# Shaping a minibinder around a tryptophan of phage protein GP46

A tryptophan, the first of an adjacent pair in a loop, is the landmark of this site on phage protein GP46 from Methyloversatilis. Nearby lies a helix bearing nonpolar and polar side chains. The binder is a 64-residue miniprotein with three helices. All structures here are computed, so every effect on binding should be read as a prediction and not a measurement.

Target sequence, possibly a single domain: MQPRIDPATGQYDGTRIGHLGNAVWLRIMTPLGSWWARPDVGSRLHELQRQKSLPRVASLAEQYARQALADLVSSGRAQSVAATATLNAGRLDLNVTVIDGTGRAWSYPFTQVLH

Starting binder: SDPFAGAKTPEELIMAMMRNAKKKASSPEERVRVFREYYEEQMKKNLSPEFRAILSDMFNELVQ

Folding the sequences together gives this model.
């Protein structure tokens, strides 16, 4: 499990609520267009599954992750989002950093984001 | 038989609920209704407080 408890909030003892972790997870892990109630939710990361050997796969994953999270910034729920992807021995790992509306930094890792 | 018995985490469960609602209903409105029914059924179970809180947060994110 990737979420981090922010000690400054103190409200959530061992839980993943009170920060944007679930919102981030859903946007990263849902194929874009696949959820009919909100077809704008999701990412294009699934498009990279058959293309894991591409030289630019890590930078594409970073781009698709930023695109999936853009509404968090435009809605004011986050001040900024950043995504870093690394390819190690065929495993693509993604780390999402969110500066939330209060200015606090959160880090959300996604191991083996492509399978 | 419980179509969600294999889901061990809130992540697995929410994704299974989305997949099954898509299979069961053909219109977006019916899919949301079925998805909400699945959610309500799961919330009746003896879920841990953490599991329940995560599932609730995810549900609200998807159907807000």
């Amino acid at each position: 499990m990737q979420p981090r408890i922010d000690p400054a909030t103190g409200q959530y003892d061992g839980t993943r609520i009170g920060h944007l972790g679930n919102a981030v997870w859903l946007r990263i892990m849902t194929p874009l267009g696949s959820w009919w109630a909100r077809p704008d939710v999701g990412s294009r990361l699934h498009e990279l599954q058959r293309q894991k050997s591409l030289p630019r796969v890590a930078s594409l994953a970073e781009q698709y992750a930023r695109q999936a999270l853009a509404d968090l910034v435009s809605s004011g729920r986050a001040q900024s989002v950043a995504a870093t992807a690394t390819l190690n021995a065929g495993r693509l790992d993604l780390n999402v950093t969110v500066i939330d509306g209060t200015g606090r930094a959160w880090s959300y890792p996604f191991t083996q984001v492509l399978h | 038989s419980d179509p969600f018995a294999g889901a061990k985490t809130p992540e697995e469960l929410i994704m299974a609920m989305m997949r099954n609602a898509k299979k069961k209903a053909s219109s977006p409105e019916e899919r949301v209704r079925v998805f909400r029914e699945y959610y309500e059924e799961q919330m009746k179970k003896n879920l841990s407080p953490e599991f329940r809180a995560i599932l609730s947060d995810m549900f609200n994110e998807l159907v807000q």

In the starting model, binder Met18, Phe35 and Leu62 gather around that tryptophan, target Trp35, while binder Met15, Asp57, Met58 and Glu61 meet the target helix. Each mutant is made from, and compared with, the best design so far, called the incumbent. Mutations always refer to the binder.

## 1. E61I

E61I is predicted to destabilize the complex greatly. Glu61, in the binder's third helix, forms salt bridges with target Arg27 and Arg77. Isoleucine keeps the packing on target Ala23 and Leu26 and the backbone hydrogen bond to Arg38, and also reaches Asn22, but it cannot pair with the arginines. The lost charge pairing is the likely cost, and the starting design remains the incumbent.

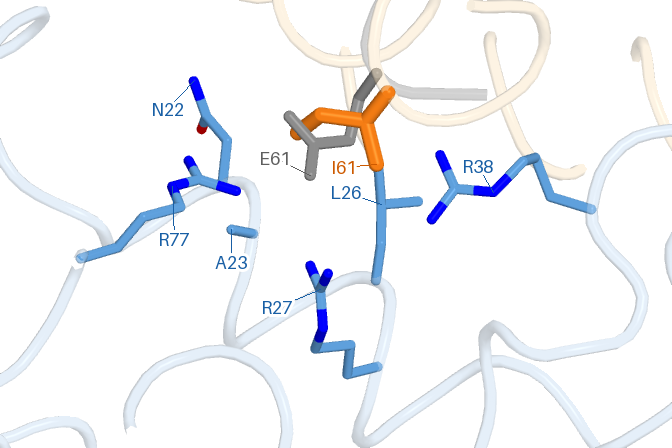
E61I beside target Leu26, Arg27 and Arg77, with the old side chain in gray, the new one in orange and target residues in blue. The close-ups each come from a single predicted structure, whose polar contacts are dashed; the text follows the consensus of the predictions, so the two can differ.

## 2. M18E, V32E and L62N

Together, M18E, V32E and L62N are computed to be highly unfavorable, and the mutant cannot be placed reliably on the target. In the incumbent, Met18 lies against target Trp35, Val32 against Ala37, and Leu62 against Leu26 and Trp35. Polar or charged groups probably suit these nonpolar surfaces poorly, although no one mutation can be blamed. None is kept.

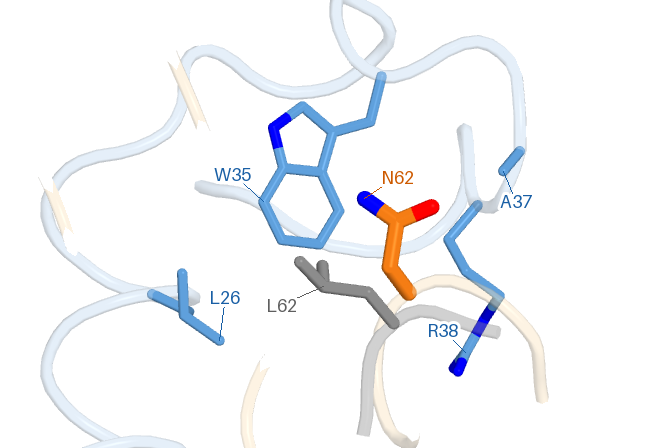
L62N shown with target Leu26 and Trp35.

## 3. M18R and M58L

With M18R and M58L, the modelled interface deteriorates. Arg18, in the binder's first helix, retains the contact with target Trp35, extends to Trp36 and forms a hydrogen bond with Ser34. Leu58 meets target Asn22, Trp25 and Leu26, as methionine does. Elsewhere, binder Val32 gains contact with target Trp36, and binder Ala53 leaves target Ile17. These shifts do not clearly explain the decline, and both methionines stay.

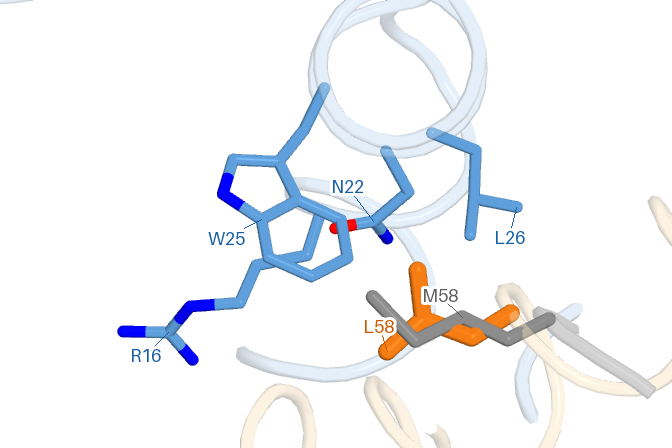
M58L shown with target Asn22, Trp25 and Leu26.

## 4. P10Q, A53I and Q64E

The combination of P10Q, A53I and Q64E is predicted to be very harmful, leaving no dependable model of the complex. In the incumbent, Pro10 has no consistent target contact, Ala53 rests on target Ile17, and the terminal Gln64 lies against target Arg38. A branched isoleucine might crowd the space that alanine occupies, but the cause is unresolved. The incumbent stands.

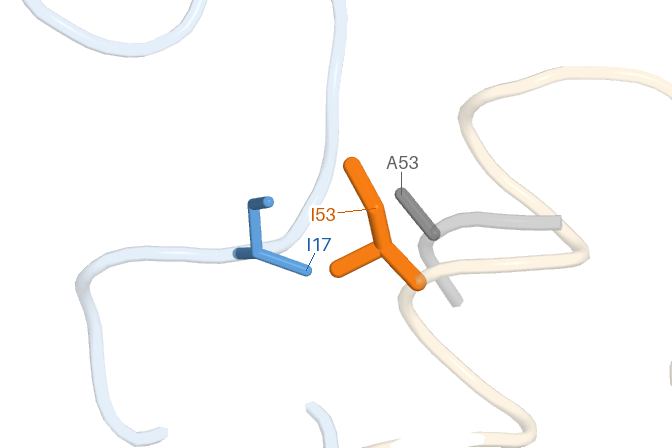
A53I beside target Ile17, with the mutant laid onto the incumbent's pose.

## 5. E11R

E11R is predicted to stabilize the complex. Glu11, in the binder's first helix, forms a salt bridge with target Arg16 and lies against Trp25. Arginine keeps the tryptophan contact and exchanges the bridge for a hydrogen bond to target Asn22, while binder Asp57 stops packing against that asparagine. The bridge therefore seems dispensable, although the contacts alone do not establish why the exchange helps. This mutant becomes the incumbent.

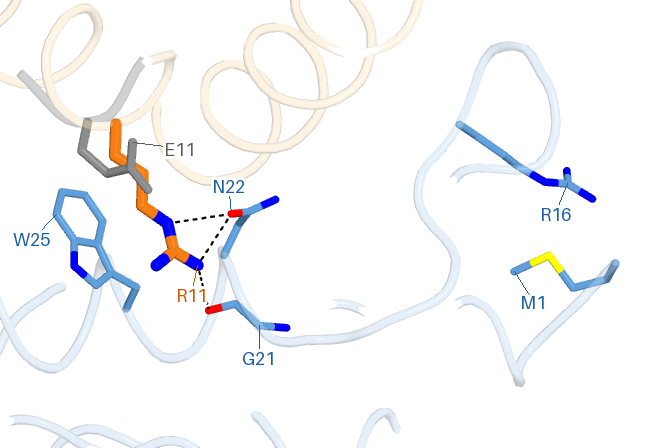
E11R shown with target Arg16, Asn22 and Trp25.

## 6. P49I and V63M

The modelled interface improves with P49I and V63M, which lie at opposite ends of the binder's third helix. Pro49 has no lasting target contact, whereas isoleucine brushes target Tyr12. Val63 only grazes target Trp35, whereas the longer, flexible methionine settles against it. Fuller coverage of the indole ring is a plausible explanation, but neither mutation is tested alone. Both are carried forward with Arg11.

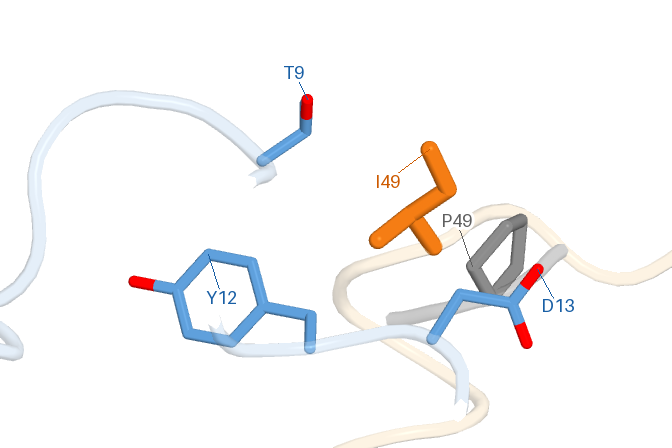
P49I shown with target Thr9, Tyr12 and Asp13.

## 7. D57S and E61I

Pairing D57S with E61I is predicted to destabilize the complex severely. Serine preserves Asp57's hydrogen bond to target Asn22 but loses its packing on Ile17 and Asn22. Ile61 again forfeits the salt bridges to target Arg27 and Arg77, and binder Arg11 loses its hydrogen bond to Asn22. Since E61I alone carries a large predicted penalty, little can be concluded about serine. The pair is discarded.

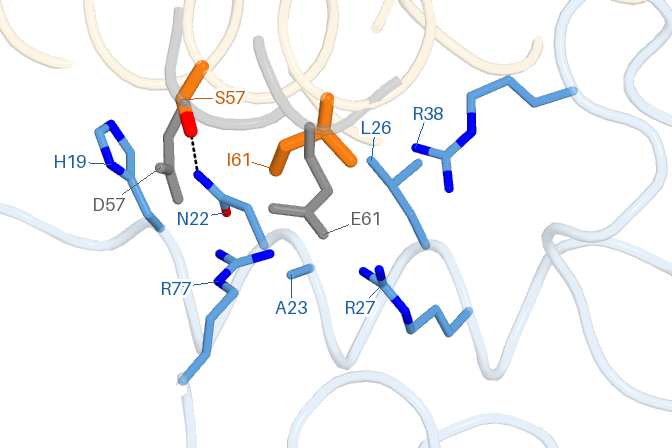
D57S and E61I shown with target Asn22, Arg27 and Arg77.

## 8. F35M, R52S and I54L

F35M, R52S and I54L are jointly computed to be strongly unfavorable. Methionine still meets target Trp35, as binder Phe35 does from the second helix. Ser52 gives up arginine's faint contact with target Tyr12. Leu54 lies against target Gln11 and Tyr12, whereas isoleucine skims Met1, Ile17 and Asn22. Binder Arg11 also gains contacts with target Gly10 and the Gly21 backbone. These changes offer no obvious cause for so large a decline, and the incumbent is retained.

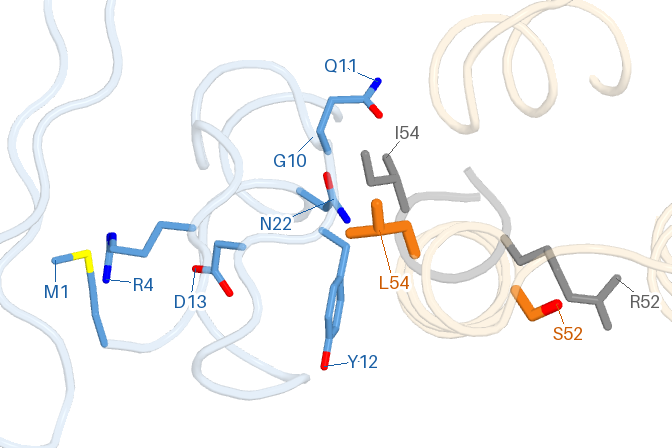
R52S and I54L shown with target Gln11, Tyr12 and Asn22.

## 9. R11T, V32L and E61D

Under R11T, V32L and E61D, the modelled interface deteriorates sharply. Thr11 stays on target Trp25 but hydrogen-bonds to the Gly10 backbone instead of Asn22. Leu32 keeps valine's contact with target Trp36 but not with Ala37. Asp61 retains both salt bridges and the contact with target Leu26, yet loses Ala23 and the backbone bond to Arg38.

The binder also shifts: its Met18 and Phe35 engage target Trp36, while its Met15 leaves target Trp25 and Met29, and its Asp57 leaves target Ile17. The shorter acid may draw the binder out of place to reach the arginines, though the other mutations could equally be responsible. None is adopted.

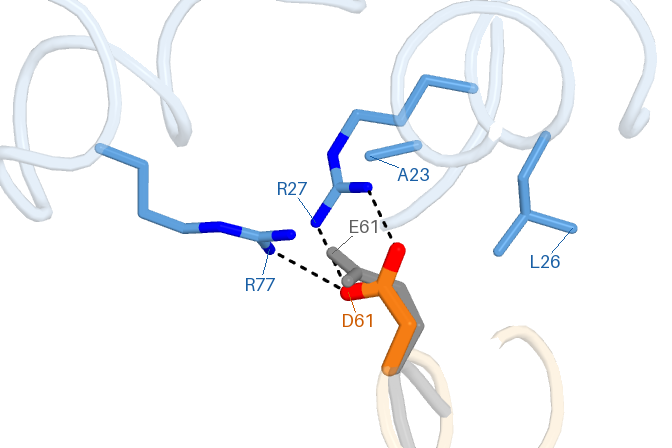
E61D near target Arg27 and Arg77, with the incumbent laid onto the mutant's pose.

## 10. N46D

N46D is predicted to be harmless, though no improvement. The position lies in a binder loop, where neither asparagine nor aspartate has a persistent target contact. The added charge is presumably too remote to matter, and Asn46 stays.

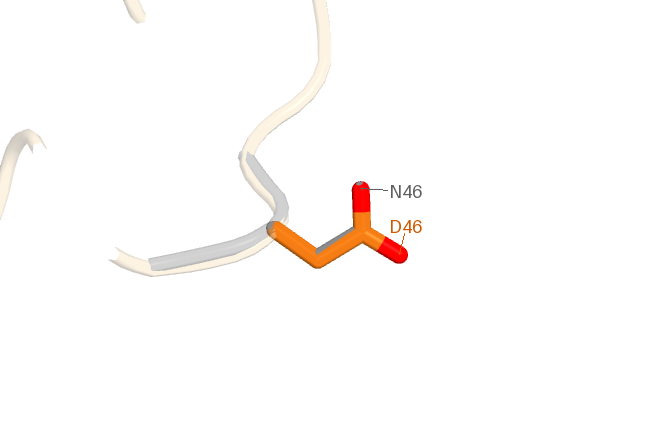
N46D with the incumbent laid onto the mutant's pose and no target residue near enough to draw.

## 11. R11Q

R11Q is computed to be essentially neutral. Glutamine lies against target Trp25 as arginine does, but lacks the hydrogen bond to Asn22. Neither that bond nor the positive charge appears essential, which suggests that the earlier gain owes more to removing glutamate than to adding arginine. The incumbent keeps Arg11.

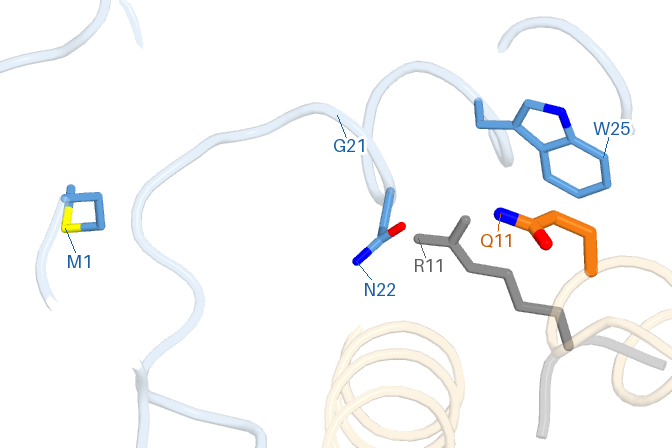
R11Q shown with target Asn22 and Trp25.

## 12. F35M

On its own, F35M is predicted to be very harmful. Both phenylalanine and methionine contact target Trp35, so the loss is not a matter of a missing partner. A flat, rigid ring probably fits the indole better, and it may also brace the binder's helices. This mutation could account for much of the decline in mutant 8. Binder Phe35 is retained.

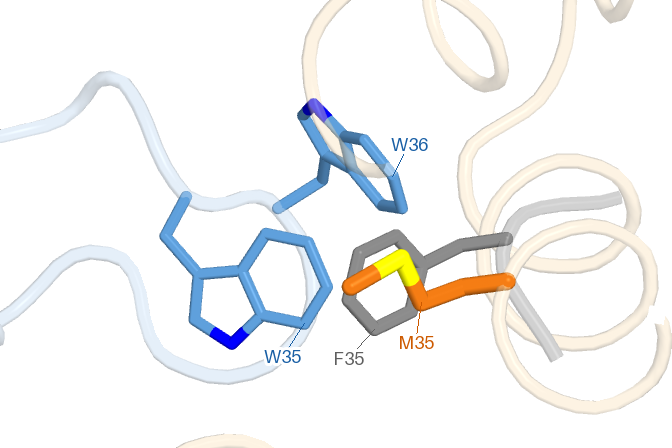
F35M shown with target Trp35 and Trp36.

## 13. A21S

A21S leaves the modelled interface about as favorable as before. Alanine and serine both rest against target Trp36 from the binder's first helix, although in the mutant binder Val32 loses contact with that ring. A small hydroxyl group seems tolerated here without offering an advantage, so Ala21 remains.

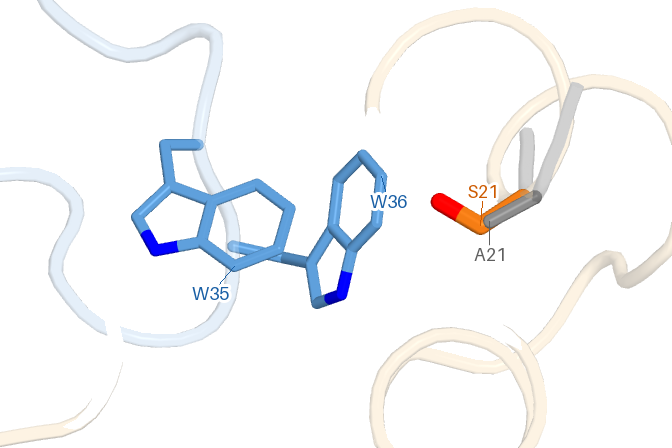
A21S shown with target Trp35 and Trp36.

## 14. I14M, I49N and L62I

The mutant carrying I14M, I49N and L62I is computed to be unfavorable. Ile14 lightly touches target Trp25 and Leu26, while methionine grazes only Leu26. Asn49 loses the glancing contact with target Tyr12. Ile62 preserves leucine's packing on target Leu26 and Trp35 and its backbone bond to Trp35, and binder Arg11 gains a bond to the target Gly21 backbone. Small packing losses or the weaker helix preference of isoleucine at position 62 might contribute, but cannot be separated. The incumbent is unchanged.

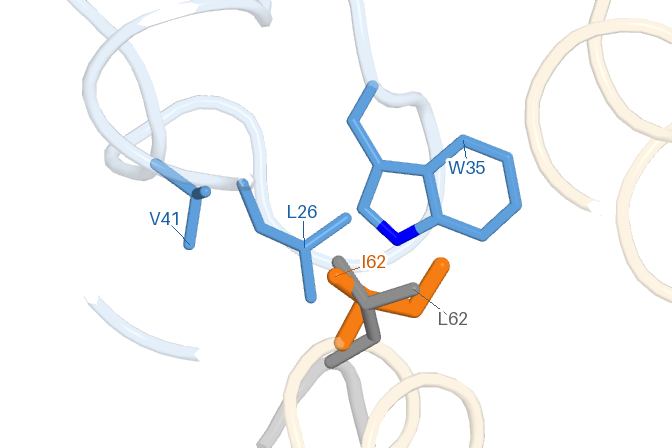
L62I shown with target Leu26, Trp35 and Val41.

## 15. M58Y

M58Y is predicted to destabilize the complex substantially. Tyrosine keeps methionine's contacts with target Asn22, Trp25 and Leu26 and adds a hydrogen bond to Asn22. However, the binder moves, and its Arg11 loses its own bond to that asparagine. The rigid ring is probably too bulky for a space that methionine can bend to fit. Met58 stays.

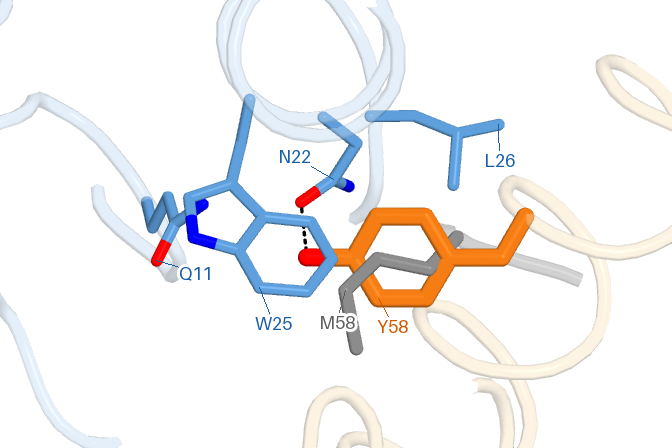
M58Y shown with target Asn22, Trp25 and Leu26.

## 16. R11Q, E12Q and V32T

Together, R11Q, E12Q and V32T are predicted to be helpful. Gln11 again keeps target Trp25 while giving up the bond to Asn22, and position 12 has no regular target contact before or after. Threonine, similar in shape to valine but bearing a hydroxyl, replaces packing on target Trp36 and Ala37 with a hydrogen bond to Trp36. Binder Phe35 now also reaches target Trp36, and binder Met15 reaches target Thr30. Because R11Q alone is neutral, the gain probably involves the other mutations, with Thr32 a plausible but unproven source. This mutant becomes the incumbent.

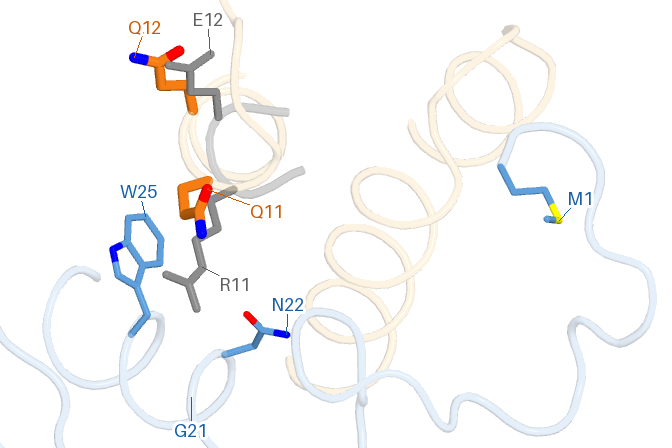
R11Q and E12Q shown with target Asn22 and Trp25.

## The resulting design and what GP46 favors

Mutant 16 is the best design overall. It differs from the start by E11Q, E12Q, V32T, P49I and V63M, has a confidently modelled interface, and is predicted to form a far more favorable complex.

Final binder: SDPFAGAKTPQQLIMAMMRNAKKKASSPEERTRVFREYYEEQMKKNLSIEFRAILSDMFNELMQ

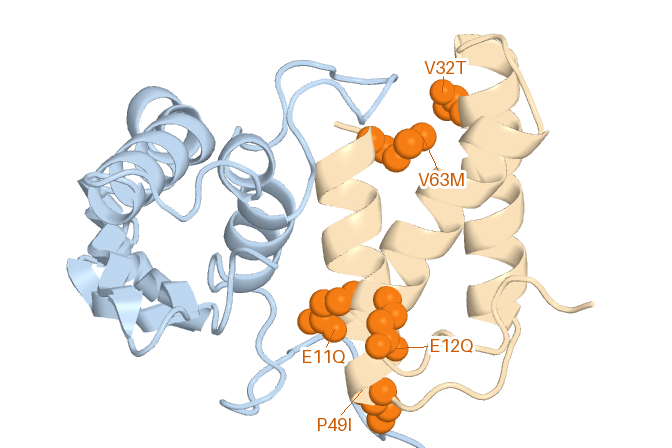
The final complex, with the target in pale blue, the binder in pale orange and side chains that differ from the start as orange spheres.

The predictions favor a nonpolar enclosure for target Trp35, formed by binder Met18, Phe35, Leu62 and Met63, with an aromatic ring at binder position 35. Target Trp36 is met by binder Ala21, Lys22, Arg31 and Phe35, and by a hydrogen bond from Thr32. At position 21, serine serves about as well as alanine.

Along the target helix, the models favor an acid at binder position 61, best supported as glutamate, to pair with target Arg27 and Arg77. Flexible methionines at binder positions 15 and 58 cover target Trp25 and its neighbors, while binder Asp57 bonds to target Asn22 and joins binder Ala53 against target Ile17. At binder position 11, arginine or glutamine appears preferable to glutamate.

The clearest predicted liabilities are losing the acid at binder position 61, exchanging the ring at 35 for methionine, and placing a bulky tyrosine at 58. Polar substitutions around target Trp35 also look risky, although they appear only in combined mutants. At this site, the predictions reward a close fit more consistently than an extra hydrogen bond.